The starting design is a nanobody directed at a DUF3237 domain-containing protein from Dehalococcoidia. It lies across the target's strands and adjoining loops, using all three of its complementarity-determining regions (CDRs) and part of its framework. Every structure and outcome described here is a computational prediction, and none comes from an experiment.

Target sequence: MPGEFYIEGKKQQETLEQLRGEEPVTGSTVASWQLAEGEVAVIGETGKRFKIHDLTLSIHNLVGNQITIRLYKPVYGIERCCYEQIFDAGSDPPGLPVINGTWAIHDVLRVTLESNNAADNNRVVDYDYMLEAMS

Starting nanobody: EVQLVESGGGLVQAGGSLGLSCSASGLISEDHTSGWYRQAPGKQREFVARIGILGTLVYADTVKGRFTISRDNAKNTVYLQMNSLKPEDTAVYYCSSQYGYRDVYWGQGTLVTVSS

Predicted structure:
Amino acid sequence: MPGEFYIEGKKQQETLEQLRGEEPVTGSTVASWQLAEGEVAVIGETGKRFKIHDLTLSIHNLVGNQITIRLYKPVYGIERCCYEQIFDAGSDPPGLPVINGTWAIHDVLRVTLESNNAADNNRVVDYDYMLEAMS
Amino acid sequence: EVQLVESGGGLVQAGGSLGLSCSASGLISEDHTSGWYRQAPGKQREFVARIGILGTLVYADTVKGRFTISRDNAKNTVYLQMNSLKPEDTAVYYCSSQYGYRDVYWGQGTLVTVSS
């Protein structure tokens, strides 16, 4: 019977995805990662609100054993570092879940990376996240 | 304008120690990273050590275990303690600071010579 409804997990999951309006965003950036802190991505837009889900960086092209990833966002008009972690490209997974969950952001979220190894200069860093517009 | 001034360079015997300092003037309110780089004659500038915004310490593999970077925020000063020095550590050492993500400043450099 086409009239039978499943209110539990499967139907509920599909309804949530339709309501969220989430869009995948992927990209790649090249910089001299060892010479200076490099900008991987700028997420969002000044004057706008959004949610970001599950920001993942790929460092599979890097070889440094102290890869520093930072996040910045404006706090009372001044961009502040709100995340700083060190990773080892030789022992950590190449897919790094930098945000594992959901952040509600106004204005922009800036993602940066720097490396301790000159071999990482001019190598590609990839990123992947889900962006949800807020109404 | 931010200005960085290095001091503490000089001649030292292999196996010896030397402390460098880097004083900043004109500090702004933005978060910053500070670090040390070096350049030997005829070579490219190379990373030595960096202290992150939240105090995370990063070292080049060639100096890990021998060099220690530290920071005194009250004095706007960054230090590099160099121990177990080798002739290949001979270089001009440059202090750097990056304010926010984009404004990078450099000192004029201080020469460190390690003799055998």

Residues are numbered sequentially along each chain, not by an antibody scheme. CDR2 supplies much of the interface. Its backbone hydrogen-bonds to the target's Glu84, Gln66 and Asn116, its Val58 rests against the latter two, and its Arg50 forms a salt bridge with target Glu114. In CDR1, Asp31 pairs with target Arg80, while framework residues Tyr37 and Phe47 cover the target's Leu35 and Gln34. From CDR3, Tyr101 reaches target Glu39, Arg110 and Thr112. This design is the first running best.

## Variant 1: positions 52 and 101

Mutating Gly52 to Lys and Tyr101 to Asn is predicted to diminish binding greatly. In the starting design, Gly52 only grazes the target's Arg70 and Glu84, while Tyr101 both packs against the target and hydrogen-bonds to its Glu39. The variant cannot be placed on the target reliably, so there are no new contacts to show which mutation is responsible.

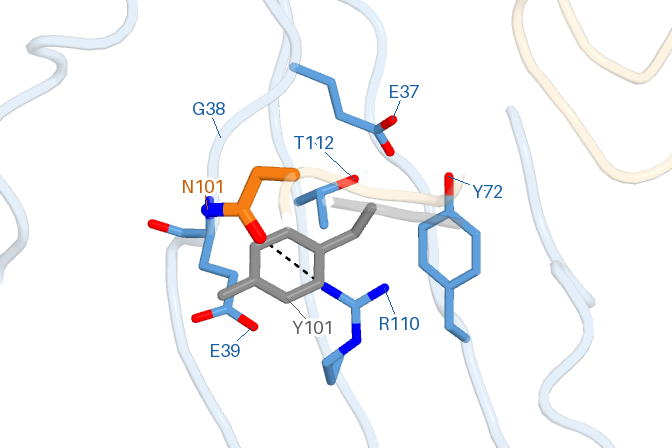
Tyr101 to Asn, with the old side chain in gray, the new one in orange, and target residues including Glu39, Arg110 and Thr112 in blue. Dashes in these pictures mark polar contacts in a single prediction; only those that persist from model to model count as bonds in the text.

## Variant 2: positions 56 and 101

With Thr56 to Ser and Tyr101 to Gly, the nanobody is expected to be a much stronger binder. In CDR2, Ser56 does what threonine did, bonding to target Glu84 and lying against Ile86. CDR3 changes more: the tyrosine's contacts disappear, and the Gly101 backbone hydrogen-bonds to target Glu37. The binder's Gln98 also settles against Glu37 and its Tyr99 gains hydrogen bonds to target Glu79, although its Ser29 loses one to target Arg80.

Glycine may let the loop adopt a better-fitting shape, but neither mutation is tested alone. Both are carried forward in the new running best.

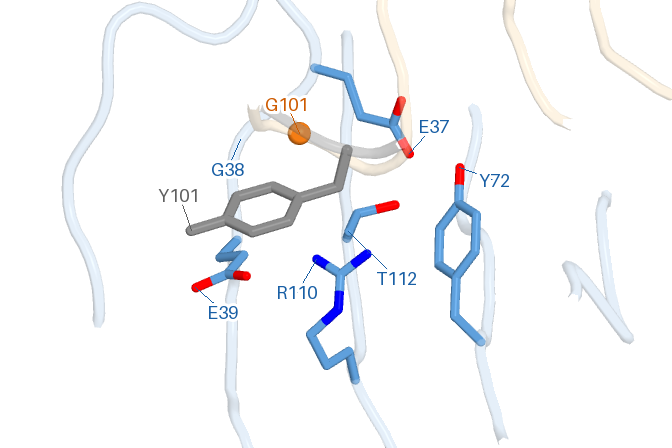
Tyr101 to Gly, near the target's Glu37, Glu39 and Arg110.

## Variant 3: position 54

Leu54 to Arg makes the design less likely to bind, by the model. This CDR2 leucine lies against target Glu84 and bonds to it through the backbone. Arginine hardly reaches that glutamate despite its complementary charge, and the binder's Lys64 loses a hydrogen bond to target Asn65. An opposite charge seems to be of little use if the residue cannot sit close to its partner.

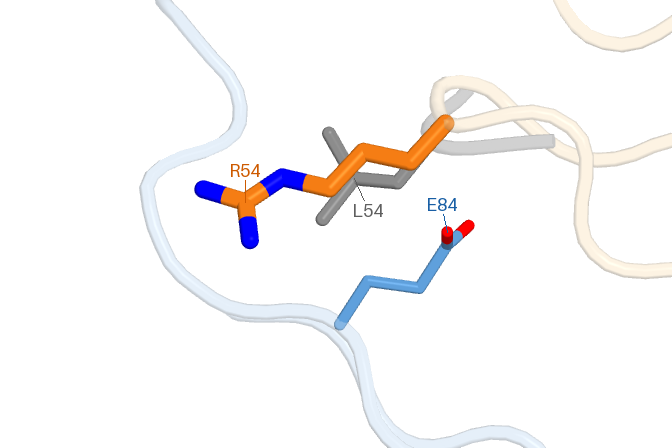
Leu54 to Arg, beside the target's Glu84.

## Variant 4: positions 58 and 101

A much weaker binder is expected from Val58 to Trp combined with Gly101 to Tyr. The running best has Val58 against target Gln66 and Asn116, and Gly101 bonded to target Glu37, whereas the variant yields no trustworthy complex. Tyrosine at 101 is compatible with the starting complex, which casts suspicion on the bulky tryptophan, though restoring tyrosine may also undo the earlier gain.

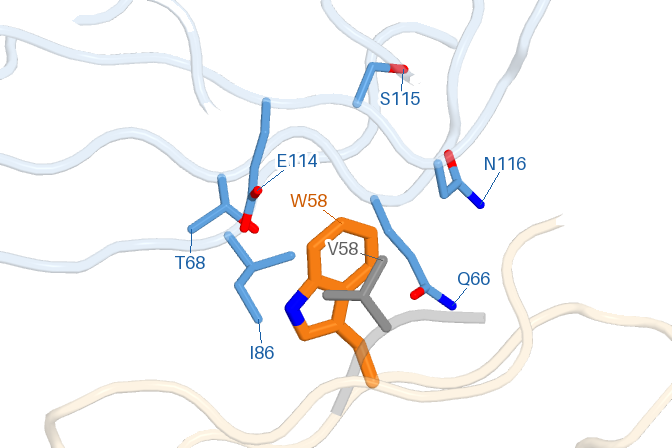
Val58 to Trp, among the target's Gln66, Thr68, Ile86 and Asn116.

## Variant 5: position 57

Leu57 to Thr leaves predicted binding about the same. Either residue hydrogen-bonds to target Gln66 through its backbone, which probably explains why the side chain matters little at this CDR2 position. Elsewhere, target Tyr72 trades contact with the binder's Ile53 for contact with its Tyr99. The running best keeps leucine.

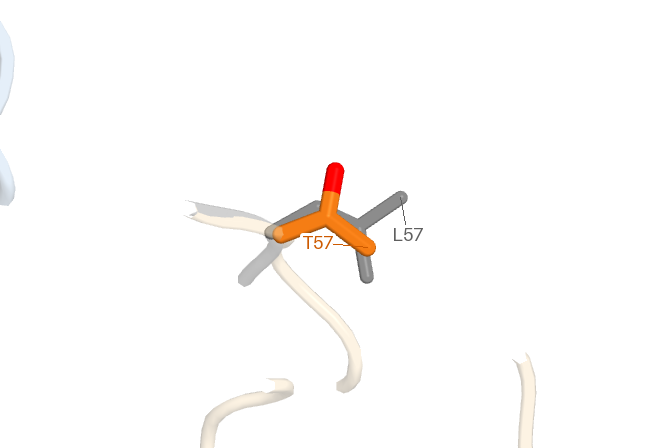
Leu57 to Thr, with no target residue near enough to be drawn.

## Variant 6: position 31

After Asp31 to Glu, the model finds binding about as likely as before. Aspartate forms a salt bridge with target Arg80. The longer glutamate gives up that bridge but stays against Arg80, touches target Cys81 and hydrogen-bonds to its backbone. The exchange appears to be an even one, and aspartate stays.

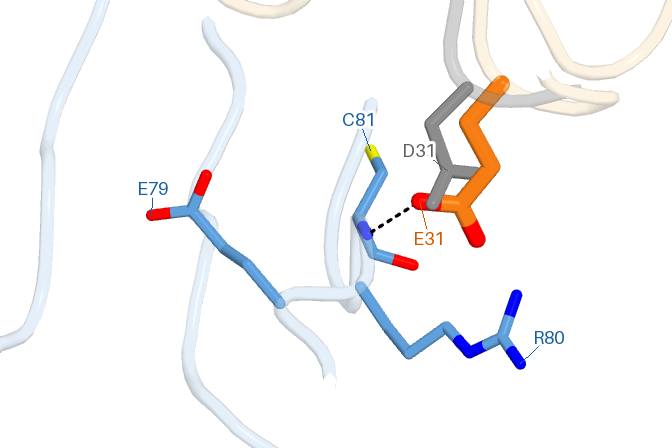
Asp31 to Glu, alongside the target's Glu79, Arg80 and Cys81.

## Variant 7: positions 58 and 101

Together, Val58 to Tyr and Gly101 to Arg are predicted to diminish binding sharply. No dependable arrangement emerges to compare with valine's packing against target Gln66 and Asn116, or with glycine's bond to target Glu37. An aromatic ring may crowd the valine's site, and arginine may restrict CDR3 or be repelled by target Arg110. These possibilities cannot be separated here.

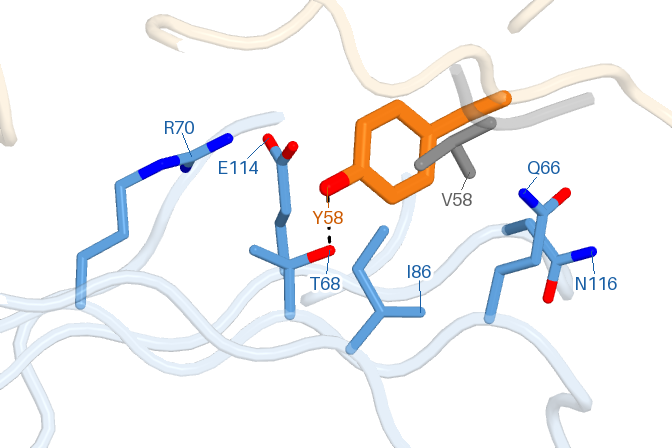
Val58 to Tyr, among the target's Gln66, Thr68, Ile86 and Asn116.

## Variant 8: positions 57 and 100

The variant carrying Leu57 to Arg and Gly100 to Ser is expected to bind about as well as the running best. Both positions keep their backbone hydrogen bonds, to target Gln66 and Arg110 respectively, and Ser100 adds contact with target Tyr72. Nearby in CDR3, Arg102 moves its salt bridge from target Glu39 to Glu79, while Tyr99 loses its bonds to Glu79. Gains and losses seem to cancel, and neither mutation is kept.

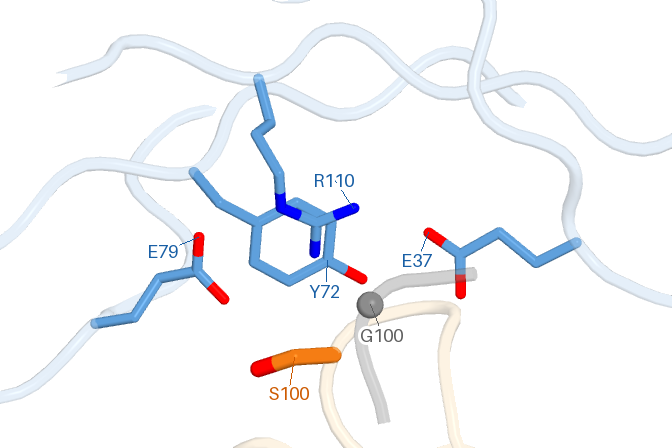
Gly100 to Ser, with the target's Glu37, Tyr72, Glu79 and Arg110.

## Variant 9: position 52

By the model, Gly52 to Arg makes binding far less likely. Where glycine scarcely meets the target, arginine presses against its Thr68, Glu84 and Ile86. However, the binder's Asp31 no longer packs against target Arg80, and its Ser56 and Lys64 lose hydrogen bonds to target Glu84 and Asn65. Such scattered losses suggest that a long side chain here shifts the whole nanobody, which would also fit the result with lysine in variant 1.

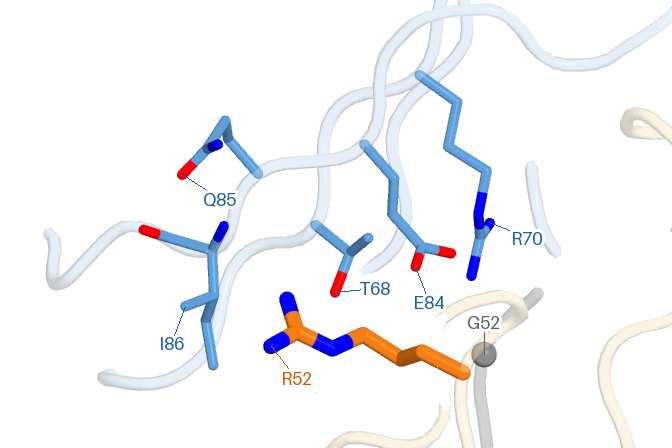
Gly52 to Arg, facing the target's Thr68, Arg70, Glu84 and Ile86.

## Variant 10: position 54

Leu54 to Ile is predicted to boost binding. Isoleucine retains the backbone hydrogen bond to target Glu84, which arginine lost, but not leucine's packing there. The binder's Ser56 also loses its bond to Glu84, and its Tyr99 replaces Ile53 against target Tyr72. These contacts do not readily explain the gain, though a side chain that branches nearer the backbone might steady the loop. Ile54 joins the running best.

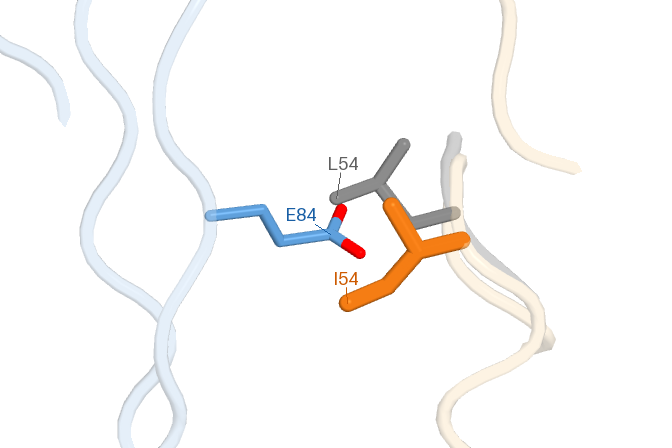
Leu54 to Ile, next to the target's Glu84.

## Variant 11: position 50

Little change in binding is predicted for Arg50 to Ser. Arginine lies against target Glu114 and forms a salt bridge with it, whereas serine makes no lasting contact. The bridge may be worth little overall, since pairing charges means stripping water from them, and the target's positive Arg70 is also nearby. The running best retains arginine.

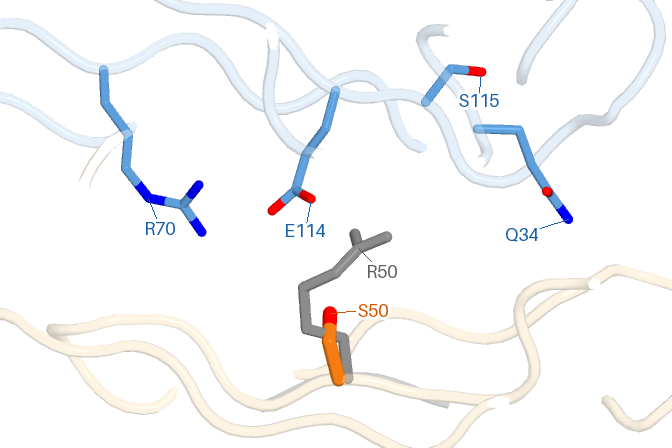
Arg50 to Ser, near the target's Gln34, Arg70 and Glu114.

## Variant 12: positions 31 and 58

Combining Asp31 to Val with Val58 to Asn is expected to give a far weaker binder. In the running best, Asp31 touches target Arg80 and Cys81 and bonds to the Cys81 backbone, and valine keeps none of this. Asn58 stays against target Gln66 and bonds to Thr68, but leaves Asn116. The binder's Leu57 and Tyr99 lose hydrogen bonds to target Gln66 and Glu79, and new contacts elsewhere in CDR2 apparently fail to compensate. Both sites are disturbed, so either mutation could be to blame.

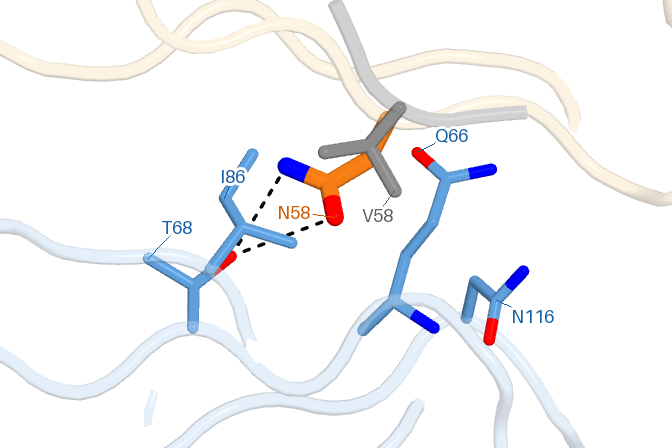
Val58 to Asn, with the target's Gln66, Thr68, Ile86 and Asn116.

## Variant 13: positions 33 and 50

Thr33 to Ala with Arg50 to Ile is predicted to diminish binding severely. In CDR1, Thr33 only brushes target Arg70 and Glu84, and alanine brushes Arg70 alone. Ile50 gives up the salt bridge to target Glu114, and the binder's Val58 picks up contact with target Ile86. Since serine at 50 is tolerated, the missing bridge is an unlikely explanation by itself. Isoleucine's branched shape or a structural role for Thr33 may matter, but the contacts leave the cause open.

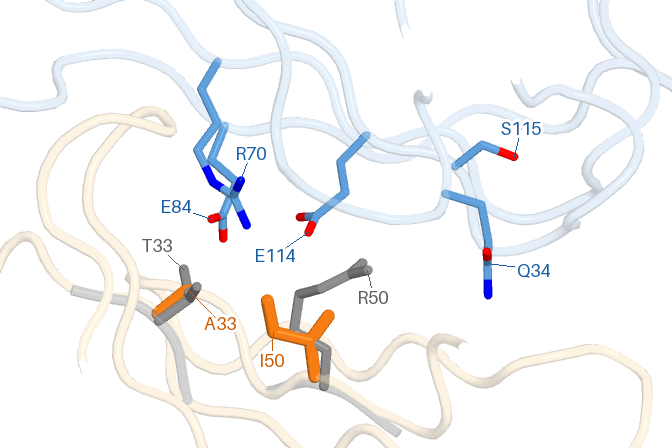
Arg50 to Ile and Thr33 to Ala, with the target's Arg70, Glu84 and Glu114.

## Variant 14: position 58

With Val58 to His, the nanobody is much less likely to bind, by the model. Histidine lies against target Ile86 instead of Gln66 and Asn116. Backbone hydrogen bonds are lost along CDR2, from Ile54, Leu57 and Tyr59 to the target's Glu84, Gln66 and Asn116 respectively. This single mutation suggests that compact, nonpolar valine lets the neighbouring backbone lie close to the target. The paired variants with tryptophan, tyrosine and asparagine here are consistent with that reading.

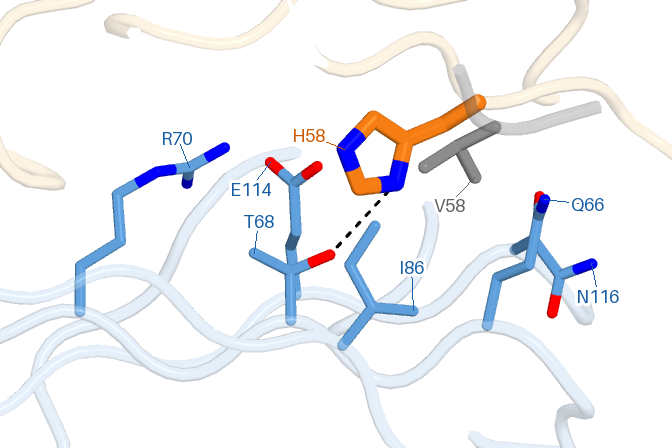
Val58 to His, amid the target's Gln66, Ile86 and Asn116.

## Variant 15: positions 53 and 100

Ile53 to Pro and Gly100 to Ala together have no clear effect on predicted binding. Proline, which has no backbone amide hydrogen, loses the bond to target Glu84, as does the binder's neighbouring Ile54. In return, the ring contacts target Arg70 and Tyr72 as well as Cys81. Ala100 similarly exchanges glycine's backbone bonds to target Glu37 and Arg110 for contact with Tyr72. Added packing may offset the lost hydrogen bonds, and the running best is unchanged.

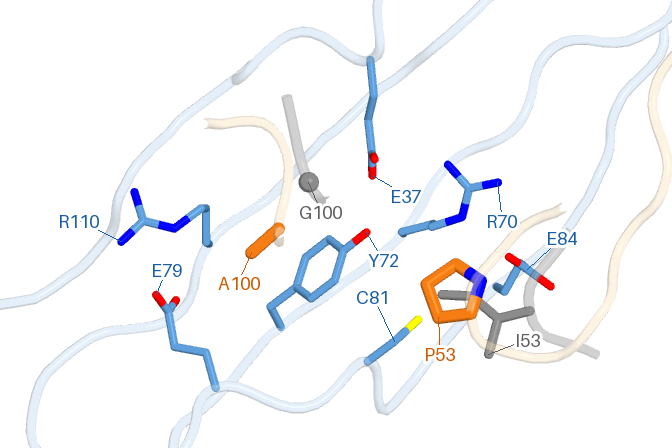
Ile53 to Pro and Gly100 to Ala, with target residues including Arg70, Tyr72, Glu84 and Arg110.

## Variant 16: position 31

Asp31 to Tyr is expected to produce a weaker binder. Tyrosine still leans on target Arg80, but loses both the packing against Cys81 and the bond to its backbone. The binder's Ile53 and Ser56 regain contacts with target Tyr72 and Glu84, seemingly without making up the difference. Given that glutamate is tolerated, this site beside a positive target residue appears to prefer a carboxylate.

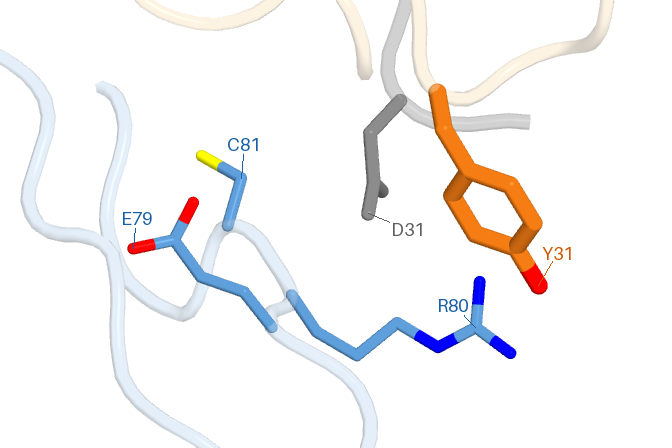
Asp31 to Tyr, beside the target's Glu79, Arg80 and Cys81.

## Variant 17: position 52

Gly52 to Asn is predicted to boost binding. In place of glycine's marginal contact, asparagine hydrogen-bonds to target Thr68 and Arg70 and rests against Glu84. The binder's Arg50 gains a bond to Thr68 as well, and its Ile53 closes in on Glu84. A short, neutral amide can both donate and accept hydrogen bonds, and it seems to fit a polar space that long, positive side chains do not. This variant becomes the running best.

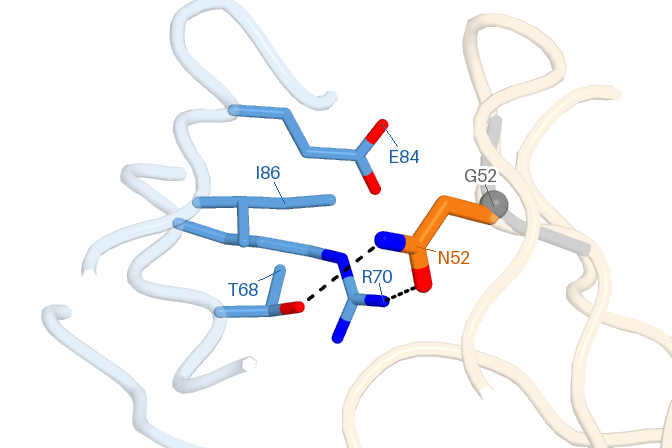
Gly52 to Asn, facing the target's Thr68, Arg70, Glu84 and Ile86.

## The resulting design

The best design overall is variant 17, which carries Gly52 to Asn, Leu54 to Ile, Thr56 to Ser and Tyr101 to Gly. It is expected to be a much stronger binder than the starting nanobody, and its interface is modelled with confidence.

Final sequence: EVQLVESGGGLVQAGGSLGLSCSASGLISEDHTSGWYRQAPGKQREFVARINIIGSLVYADTVKGRFTISRDNAKNTVYLQMNSLKPEDTAVYYCSSQYGGRDVYWGQGTLVTVSS

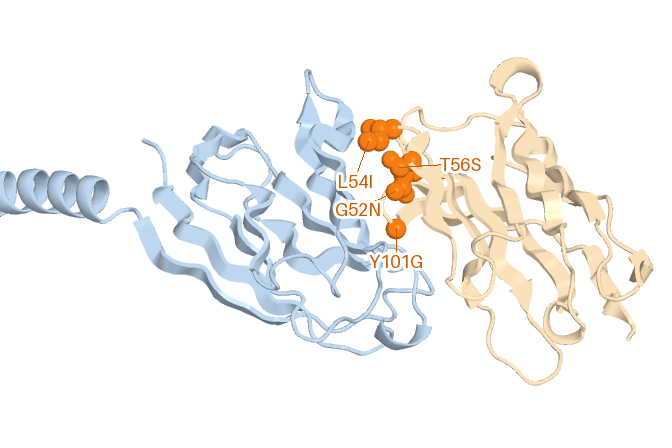
The whole final complex, with the target in pale blue, the binder in pale orange and the side chains that differ from the start as orange spheres.

## What the target wants

The predictions favor a binder whose CDR2 backbone lies close enough to hydrogen-bond to the target's Gln66, Glu84 and Asn116. The preferred side chains there are a compact valine at 58, isoleucine at 54, and a short polar asparagine at 52 to engage target Thr68 and Arg70. In CDR1, they favor an acidic residue at 31, facing target Arg80 and Cys81. In CDR3, they favor glycine at 101, tested only alongside serine at 56, with the loop's backbone meeting target Glu37 and its Tyr99 meeting target Tyr72 and Glu79. Framework Tyr37 and Phe47 keep their contacts in the final design but are never varied.

Binder position 57 tolerates quite different side chains. Serine at 50 is also accepted without benefit, as are proline at 53 and small residues at 100 in the combinations tried. The predictions disfavor long positive side chains at 52 and 54, bulky or polar replacements at 58, loss of the acid at 31, and alanine at 33 combined with isoleucine at 50. On this glutamate-rich surface, they reward side chains that fit the available space more than they reward added positive charge.